# An antibody Fv against a BON domain-containing protein

The target is a BON domain-containing protein from unclassified Elusimicrobiota; the sequence may represent just one domain.

Target sequence: MFKTRRILSALLLAGLALTAACTRNVQDEDLSDPAVKARIEAQLRGLPDLDMRYVSVDVNSGTATISGIVSTREQQRTIDRVARRTRGVEQVLNNLLIQE

Starting Fv: VH: QVQLVQSGAEVKKPGSSVKVSCKASGYTFSNFYMHWVRQAPGQGLEWIGYIFAKNGFTEYNQNFKDKATITADESTNTAYMELSSLRSEDTAFYFCARRKRALDYWGQGTTVTVSS VL: DIQLTQSPSSLSASVGDRVTMSCKSSQSPSDEEDFKATFAWYQQKPGKAPKLLIYWASRLQSGVPSRFSGSGSGTDFTLTISSLQPEDIATYYCHQTYDESTFGGGTKLEIK

In silico complex, binder last:
């Protein structure tokens, strides 16, 4: 939880800093590019057989760009689905290449 | 000004096929998912599937995986949906829609009528 | 798969009324905040394509009048029109893209 605290230090000033820590909040400060990026990366690390050393996530104004190399089209599909579900993501640019 | 313009109405015989087009303008076509949605007369909305044109990535509603084929042509910024083995219950309006945060822009709809 | 049940199926109200309609998910999603981020409301007038009103459960789409609002959490979501106008005659659909994509059955709104 320390990462969430640090990521939002600048963006909490943008809005609703009064929100309690135990309240799950979808306010704009929780949807900063670094926070969304971290959220996507955390979910991807939970996927079986995915080597995160070959996958890069960038977030810019809600656009998540996923780049790199995966082994299968099913991995590519799963990464896309995870990113699209993640709160704060407006769209996904899936630039993954498949190398068997 | 995002715009999605679909091909005109179709009247088809049972057993034939139809291909509906959706031409996009006003945005980078290949960077967004294009969805297809149908609406039978007097009925609700039913998701068919989508395509991501940059890599050809598609997903389909299980009920349509043997009925619909979704494709895209990046050189013309056009998505296509082909329906095969048409039956009378395929009579419906068919919409294309772009997804950003949600389905934020829709085509005008294409009526497909299947009758003997 | 996730089914969405809208209620009521039809609704009649007077101009100026506060109108609410609900959409209920058949399953509790594993991540409620991500589910909300895939949840939307659409307006469809007869003979027209649907129009996006609300995205991410509660965010107002650009160009949509502020009398429309969305709320909800978990499995229960609500669309509210604070002061009904004659041009709001339409059918309203909820929609989720958390697990594939599904629409609710619609709520038809009529003016008395």
């Amino acid at each position: 939880m320390f990462k969430t605290r640090r990521i939002l230090s600048a963006l909490l000033l943008a809005g609703l800093a009064l929100t309690a820590a135990c309240t799950r909040n979808v306010q704009d400060e929780d949807l900063s590019d670094p926070a969304v990026k971290a959220r996507i990366e955390a979910q991807l690390r939970g996927l079986p057989d995915l080597d995160m050393r070959y996958v890069s996530v960038d977030v810019n104004s809600g656009t998540a760009t996923i780049s790199g190399i995966v082994s299968t089209r099913e991995q590519q599909r799963t990464i896309d689905r995870v990113a699209r579900r993640t709160r704060g993501v407006e769209q996904v640019l899936n630039n993954l290449l498949i190398q068997e | 000004q995002v715009q999605l313009v679909q091909s005109g109405a179709e009247v088809k015989k049972p057993g034939s096929s139809v291909k509906v087009s959706c031409k996009a303008s006003g945005y980078t076509f290949s960077n967004f998912y294009m969805h297809w949605v149908r609406q039978a007369p007097g009925q609700g909305l039913e998701w068919i599937g989508y395509i991501f044109a940059k890599n050809g990535f598609t997903e389909y509603n299980q009920n349509f995986k043997d009925k619909a084929t979704i494709t895209a042509d990046e050189s013309t910024n056009t998505a296509y949906m082909e329906l095969s083995s048409l039956r009378s219950e395929d009579t419906a309006f068919y919409f294309c829609a772009r997804r950003k945060r949600a389905l934020d822009y829709w085509g005008q709809g294409t009526t497909v009528t299947v009758s003997s | 798969d996730i089914q969405l049940t809208q209620s009521p199926s039809s609704l009649s109200a007077s101009v100026g009324d506060r109108v609410t309609m609900s959409c209920k998910s058949s399953q509790s999603p594993s991540d409620e905040e991500d589910f909300k981020a895939t949840f939307a409301w659409y307006q469809q007038k007869p003979g027209k394509a649907p129009k996006l009103l609300i995205y991410w459960a509660s965010r107002l789409q650009s160009g949509v009048p502020s009398r429309f609002s969305g709320s909800g959490s978990g499995t229960d979501f609500t669309l509210t029109i604070s002061s009904l106008q004659p041009e709001d005659i339409a059918t309203y659909y909820c929609h989720q893209t958390y697990d594939e994509s599904t629409f609710g059955g619609g709520t038809k709104l009529e003016i008395k």

The site spans an arginine-rich helix (including Arg73, Arg77, Asp80, Arg84 and Arg85), a loop bearing Arg87 and Glu90, and a strand from Gln91 to Asn94. Target residues have no prefix, while binder residues carry H: or L: for heavy or light chain, numbered sequentially along each.

All structures and binding outcomes here are computed, and none has been tested by experiment. Each mutant is made from, and compared with, the best design so far, called the incumbent.

## The light-chain loops and CDR-H2

L:Arg59, in CDR-L2, only grazes Leu31. If the L:Arg59Phe mutant were made, would it lose grip on the target?

Prediction: No, its grip stays about the same. The ring rests against Leu31, but L:Asp31 and L:Asp34 lose their salt bridges to Arg87, possibly cancelling any hydrophobic gain. The starting design remains the incumbent.

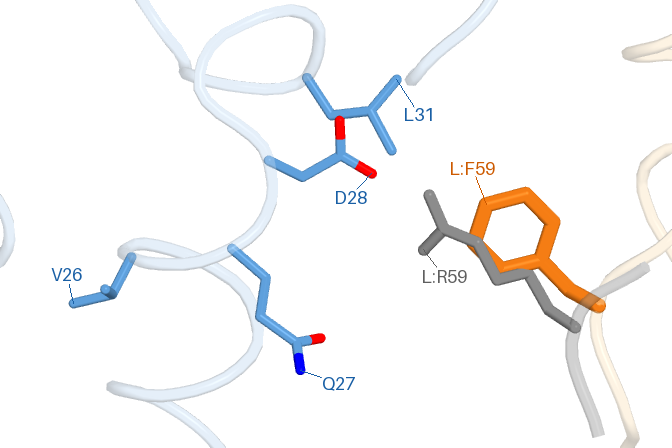
L:Arg59Phe near Val26, Gln27, Asp28 and Leu31, with the old side chain gray, the new one orange and target residues blue. Each close-up shows one of several predicted models, with close polar atoms joined by dashes; some don't hold up in repeat predictions, and the text doesn't count them.

H:Asn55, in CDR-H2, brushes Gln76 and Asn94; L:Tyr98, in CDR-L3, lies against Arg85 and hydrogen-bonds to it through its backbone. Following H:Asn55Leu + L:Tyr98Lys, how does binding compare with the incumbent's?

Prediction: The mutant binds worse. Its pose is too uncertain to read contacts from. Lysine beside Arg85 could be repelled, but neither change is tested alone, and both are dropped.

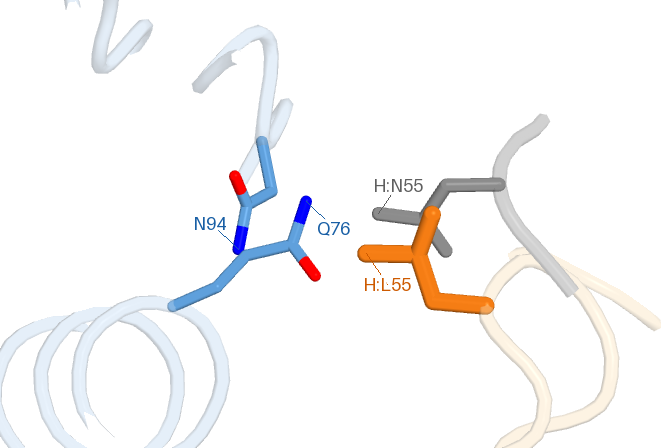
H:Asn55Leu with Gln76 and Asn94.

The backbone of H:Thr58, in CDR-H2, hydrogen-bonds to Arg77. Does H:Thr58Asp leave the target bound more firmly?

Prediction: Yes, more firmly. Aspartate keeps that bond and adds a salt bridge to Arg77, so charge complementarity probably explains the gain. This mutant becomes the incumbent.

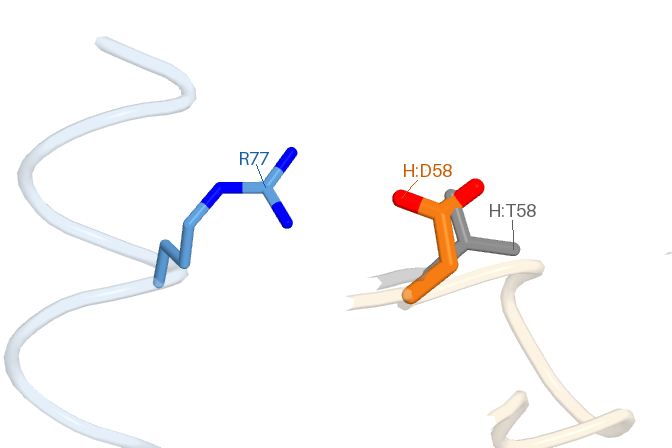
H:Thr58Asp with Arg77.

L:Asp31, in CDR-L1, forms a salt bridge with Arg87, and L:Tyr98 still lies against Arg85. Is binding gained or reduced with L:Asp31Phe + L:Tyr98Arg?

Prediction: Reduced. The pose shifts, and CDR-H1 loses contacts with Gln91 and Leu93. L:Phe31 meets Thr23 and Val26, while L:Arg98 makes backbone hydrogen bonds to Arg84 and Arg85 but brings positive charge close to Arg85. Repulsion, the lost salt bridge or both may be responsible. Neither change is kept.

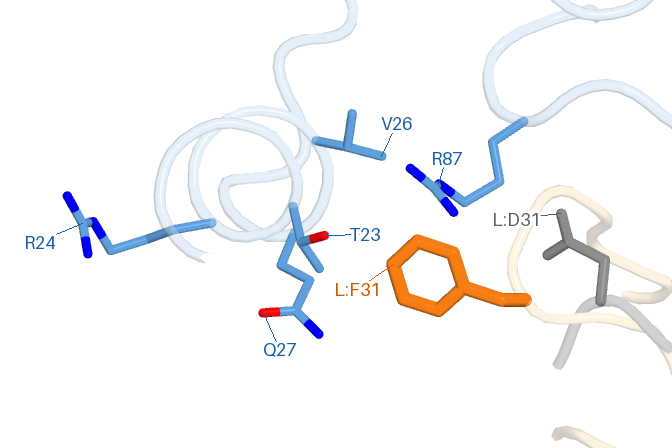
L:Asp31Phe with Thr23, Arg24, Val26, Gln27 and Arg87.

## Around Arg84, the strand and the helix

H:Tyr33, in CDR-H1, hydrogen-bonds to Asp80 and presses against both Asp80 and Arg84. What consequence does H:Tyr33Asp have for binding?

Prediction: Little; binding is about unchanged. Aspartate forms a salt bridge with Arg84, but the tyrosine's contacts go, as does the bridge from H:Glu59 to that same arginine. This looks like an even exchange, and the incumbent stands.

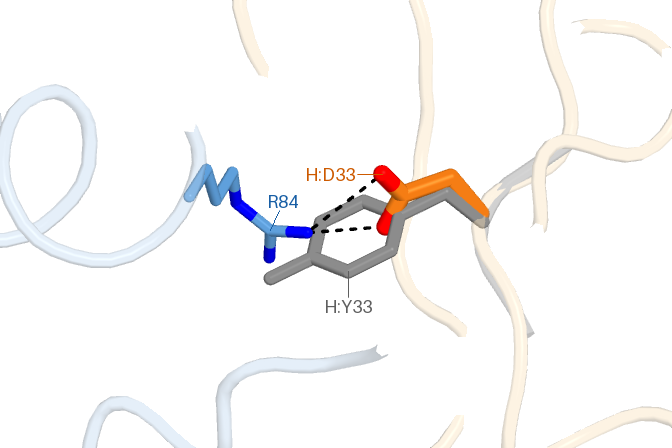
H:Tyr33Asp with Arg84, the old binder superimposed on the new pose.

H:Asn31, in CDR-H1, rests on Leu93, and H:Arg99, in CDR-H3, sits near the similarly charged Arg84. Would the H:Asn31Glu + H:Arg99Gln mutant lose grip?

Prediction: No, its grip is much the same. Glutamate still touches Leu93, and glutamine hardly reaches Arg84. Removing the like-charge pairing brings no evident benefit in this combination, and neither change is carried forward.

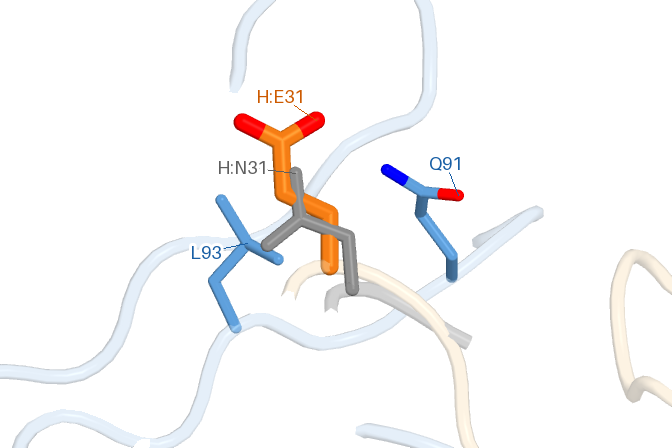
H:Asn31Glu with Gln91 and Leu93.

H:Phe52, in CDR-H2, lies against Leu93 and Asn94. Following H:Phe52Ile, how does the binder compare with the incumbent?

Prediction: It binds better and becomes the incumbent. Isoleucine makes no lasting target contact, yet H:Asn55 gains a backbone hydrogen bond to Arg73, H:Phe57 settles against Arg73, and H:Lys100 against Glu90. The smaller side chain may let its neighbours seat more closely.

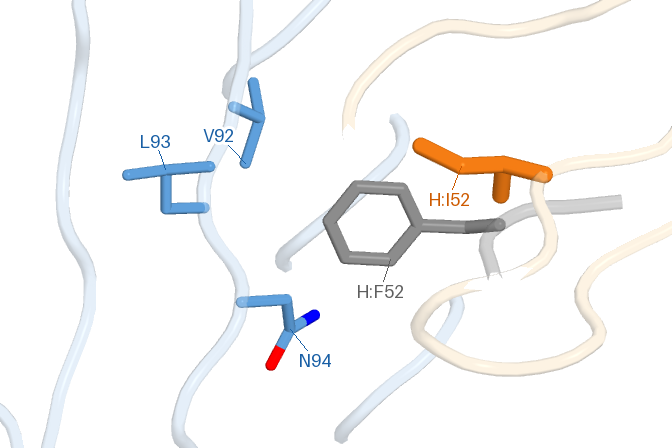
H:Phe52Ile with Val92, Leu93 and Asn94.

H:Gly56, in CDR-H2, skims Arg73, and L:Glu33, in CDR-L1, leans on Arg87. Does H:Gly56Trp + L:Glu33Asp hold the target more firmly?

Prediction: Yes, more firmly. H:Trp56 hydrogen-bonds to Arg73 through its backbone, while the shorter L:Asp33 scarcely reaches Arg87. A better-seated CDR-H2 is plausible, but credit cannot be assigned to either change alone. Both enter the incumbent.

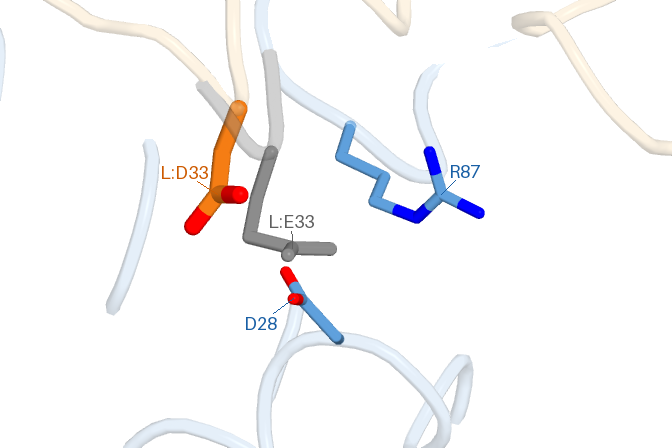
L:Glu33Asp with Asp28 and Arg87.

## CDR-H3, CDR-L3 and their surroundings

H:Lys100, in CDR-H3, lies against Glu90 and forms a salt bridge with it. Is binding gained or reduced with H:Lys100Arg?

Prediction: Reduced, so lysine stays. Arginine keeps both interactions, but despite some gains elsewhere, hydrogen bonds from H:Lys54 to Asn95 and from H:Asn55 to Arg73 disappear. The bulkier charged group may nudge the heavy chain out of position.

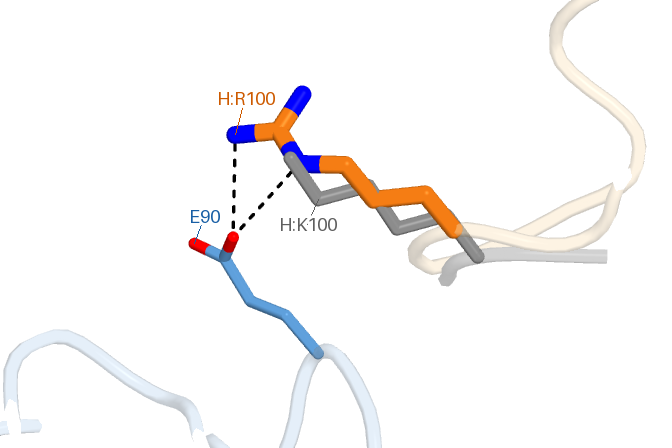
H:Lys100Arg with Glu90.

L:Thr97, in CDR-L3, has no persistent contact with the target. What consequence does L:Thr97His have for binding?

Prediction: Binding becomes much weaker, and the change is dropped. Histidine makes no lasting contact either. Elsewhere, H:Lys54 leaves Leu93 and H:Arg99 leaves Arg84, while other contacts form. These shifts do not readily explain so large a loss; perhaps the ring crowds the binder's own loops.

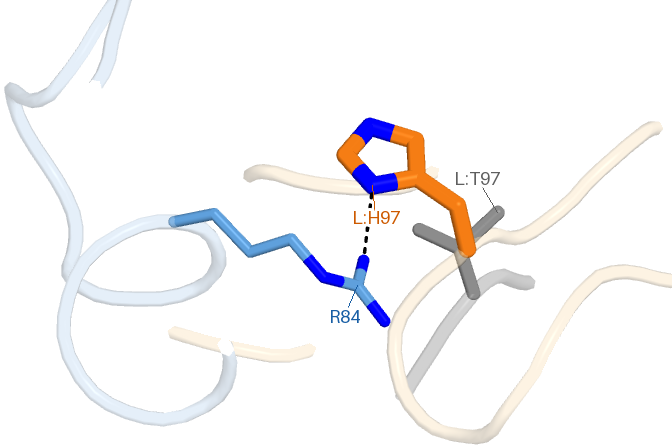
L:Thr97His with Arg84.

Neither H:Ile52 nor L:Thr97 steadily touches the target. If the H:Ile52Phe + L:Thr97His mutant were made, would it lose grip?

Prediction: Yes, its grip loosens greatly. H:Phe52 reaches Leu93 and the backbone of L:His97 hydrogen-bonds to Arg84, but H:Lys54 parts from Leu93, H:Phe57 from Arg73 and L:Trp56 from Glu90. The added bulk may displace more useful contacts than it supplies. The incumbent stands.

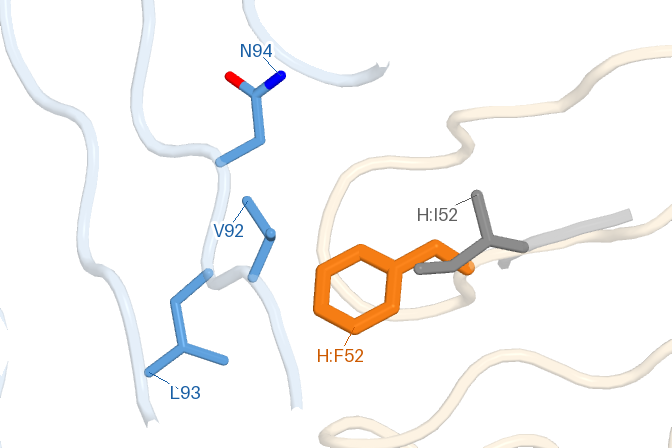
H:Ile52Phe with Val92, Leu93 and Asn94.

## Heavy-chain loops along the helix and strand

H:Phe57, in CDR-H2, nestles among Arg73, Gln76, Arg77, Asp80 and Asn94. Following H:Phe57Lys, how does binding compare with the incumbent's?

Prediction: The mutant binds far worse, and no reliable pose emerges. Lysine probably fails to replace the ring's broad packing surface, and it would put positive charge beside two arginines. Phenylalanine stays.

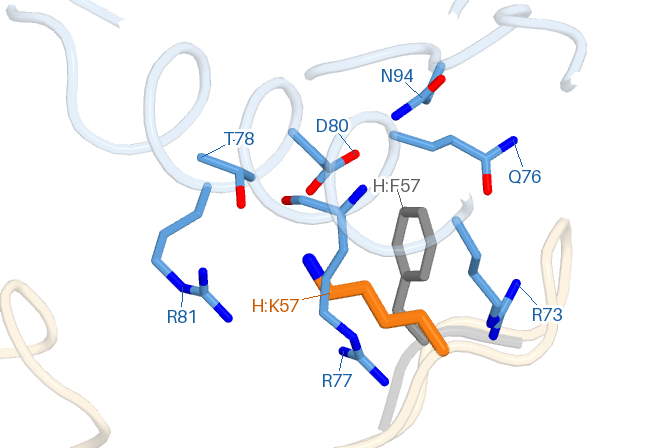
H:Phe57Lys among Arg73, Gln76, Arg77, Asp80 and Asn94, the mutant superimposed on the earlier design's pose.

H:Ile52 still has no stable target contact. Does H:Ile52Phe on its own leave the target bound more firmly?

Prediction: No, far less firmly. The ring only brushes Val92, while H:Trp56 and H:Phe57 lose their hold on Arg73 and H:Lys54 leaves Leu93. This supports the idea that a smaller residue here helps CDR-H2 fit, and isoleucine is retained.

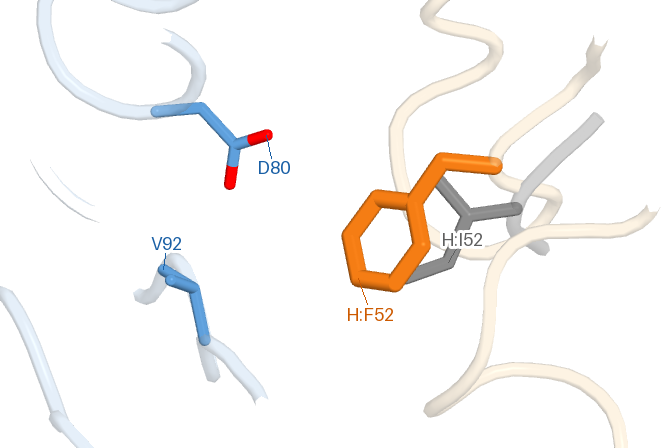
H:Ile52Phe with Asp80 and Val92.

H:Asp104, in CDR-H3, makes no sustained contact with the target. Is binding gained or reduced with H:Asp104Asn?

Prediction: Reduced, so aspartate stays. Asparagine also remains clear of the target; H:Lys54 loses Leu93, while H:Arg101 gains a backbone hydrogen bond with Glu90. The contacts offer no clear explanation, though the negative charge may help organize this otherwise basic loop.

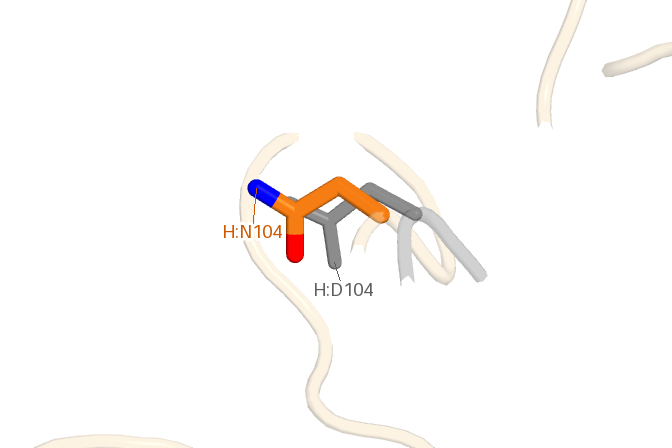
H:Asp104Asn, with no target residue close enough to be drawn.

H:Asn31 continues to rest on Leu93. What consequence does H:Asn31Tyr have for binding?

Prediction: Essentially none, and the incumbent stands. Tyrosine also lies on Leu93; H:Tyr33 gains a hydrogen bond to Arg84, while H:Arg99 stops packing against it. Asparagine, glutamate and tyrosine all make the Leu93 contact, suggesting a tolerant position.

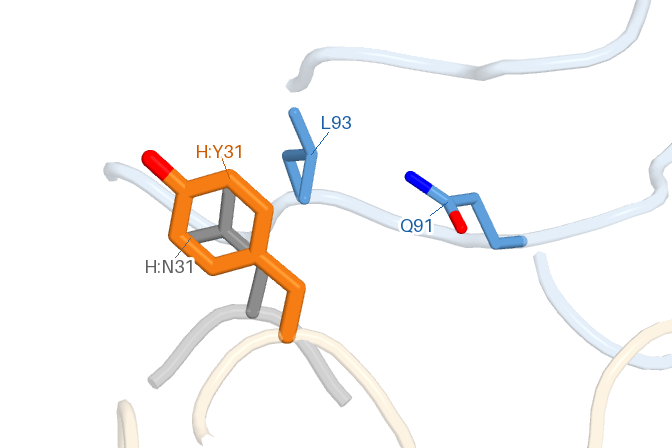
H:Asn31Tyr with Gln91 and Leu93.

## The whole interface

The best design overall carries H:Phe52Ile + H:Gly56Trp + H:Thr58Asp + L:Glu33Asp. It is predicted to bind far better than the starting Fv, with moderate confidence in the modelled interface.

Final Fv: VH: QVQLVQSGAEVKKPGSSVKVSCKASGYTFSNFYMHWVRQAPGQGLEWIGYIIAKNWFDEYNQNFKDKATITADESTNTAYMELSSLRSEDTAFYFCARRKRALDYWGQGTTVTVSS VL: DIQLTQSPSSLSASVGDRVTMSCKSSQSPSDEDDFKATFAWYQQKPGKAPKLLIYWASRLQSGVPSRFSGSGSGTDFTLTISSLQPEDIATYYCHQTYDESTFGGGTKLEIK

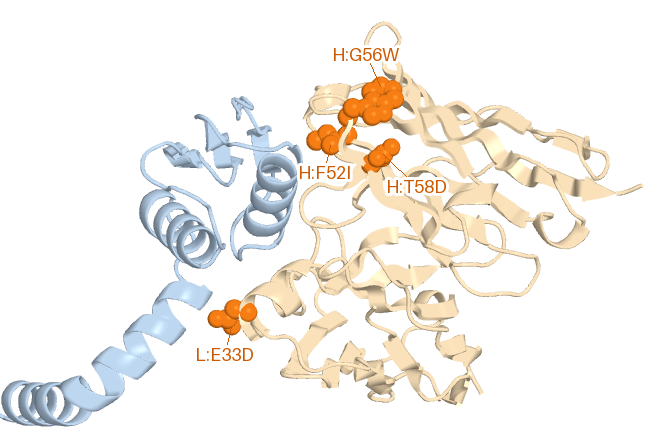
The final complex, with the target pale blue, the binder pale orange and side chains that differ from the start as orange spheres.

The predictions favor a closely seated CDR-H2, with aromatic H:Phe57 against the helix, acidic H:Asp58 near Arg77 and compact H:Ile52 leaving room for its neighbours. Arg73 takes backbone hydrogen bonds from H:Asn55 and H:Trp56, the latter tested only together with L:Glu33Asp.

Positive charge suits Glu90, which pairs with H:Lys100 and H:Arg101, and lysine is preferred to arginine at H:100. L:Trp56 and L:Tyr98 supply aromatic packing against Glu90 and Arg85 respectively. H:31 and L:59 appear permissive, and H:33 accepts tyrosine or aspartate beside Arg84.

The predictions argue against lysine at H:57 and, less certainly, positive charge at L:98, both facing target arginines. They also disfavor phenylalanine at H:52, histidine at L:97 and neutralizing H:Asp104, three positions that seem to matter without steadily touching the target in the best design.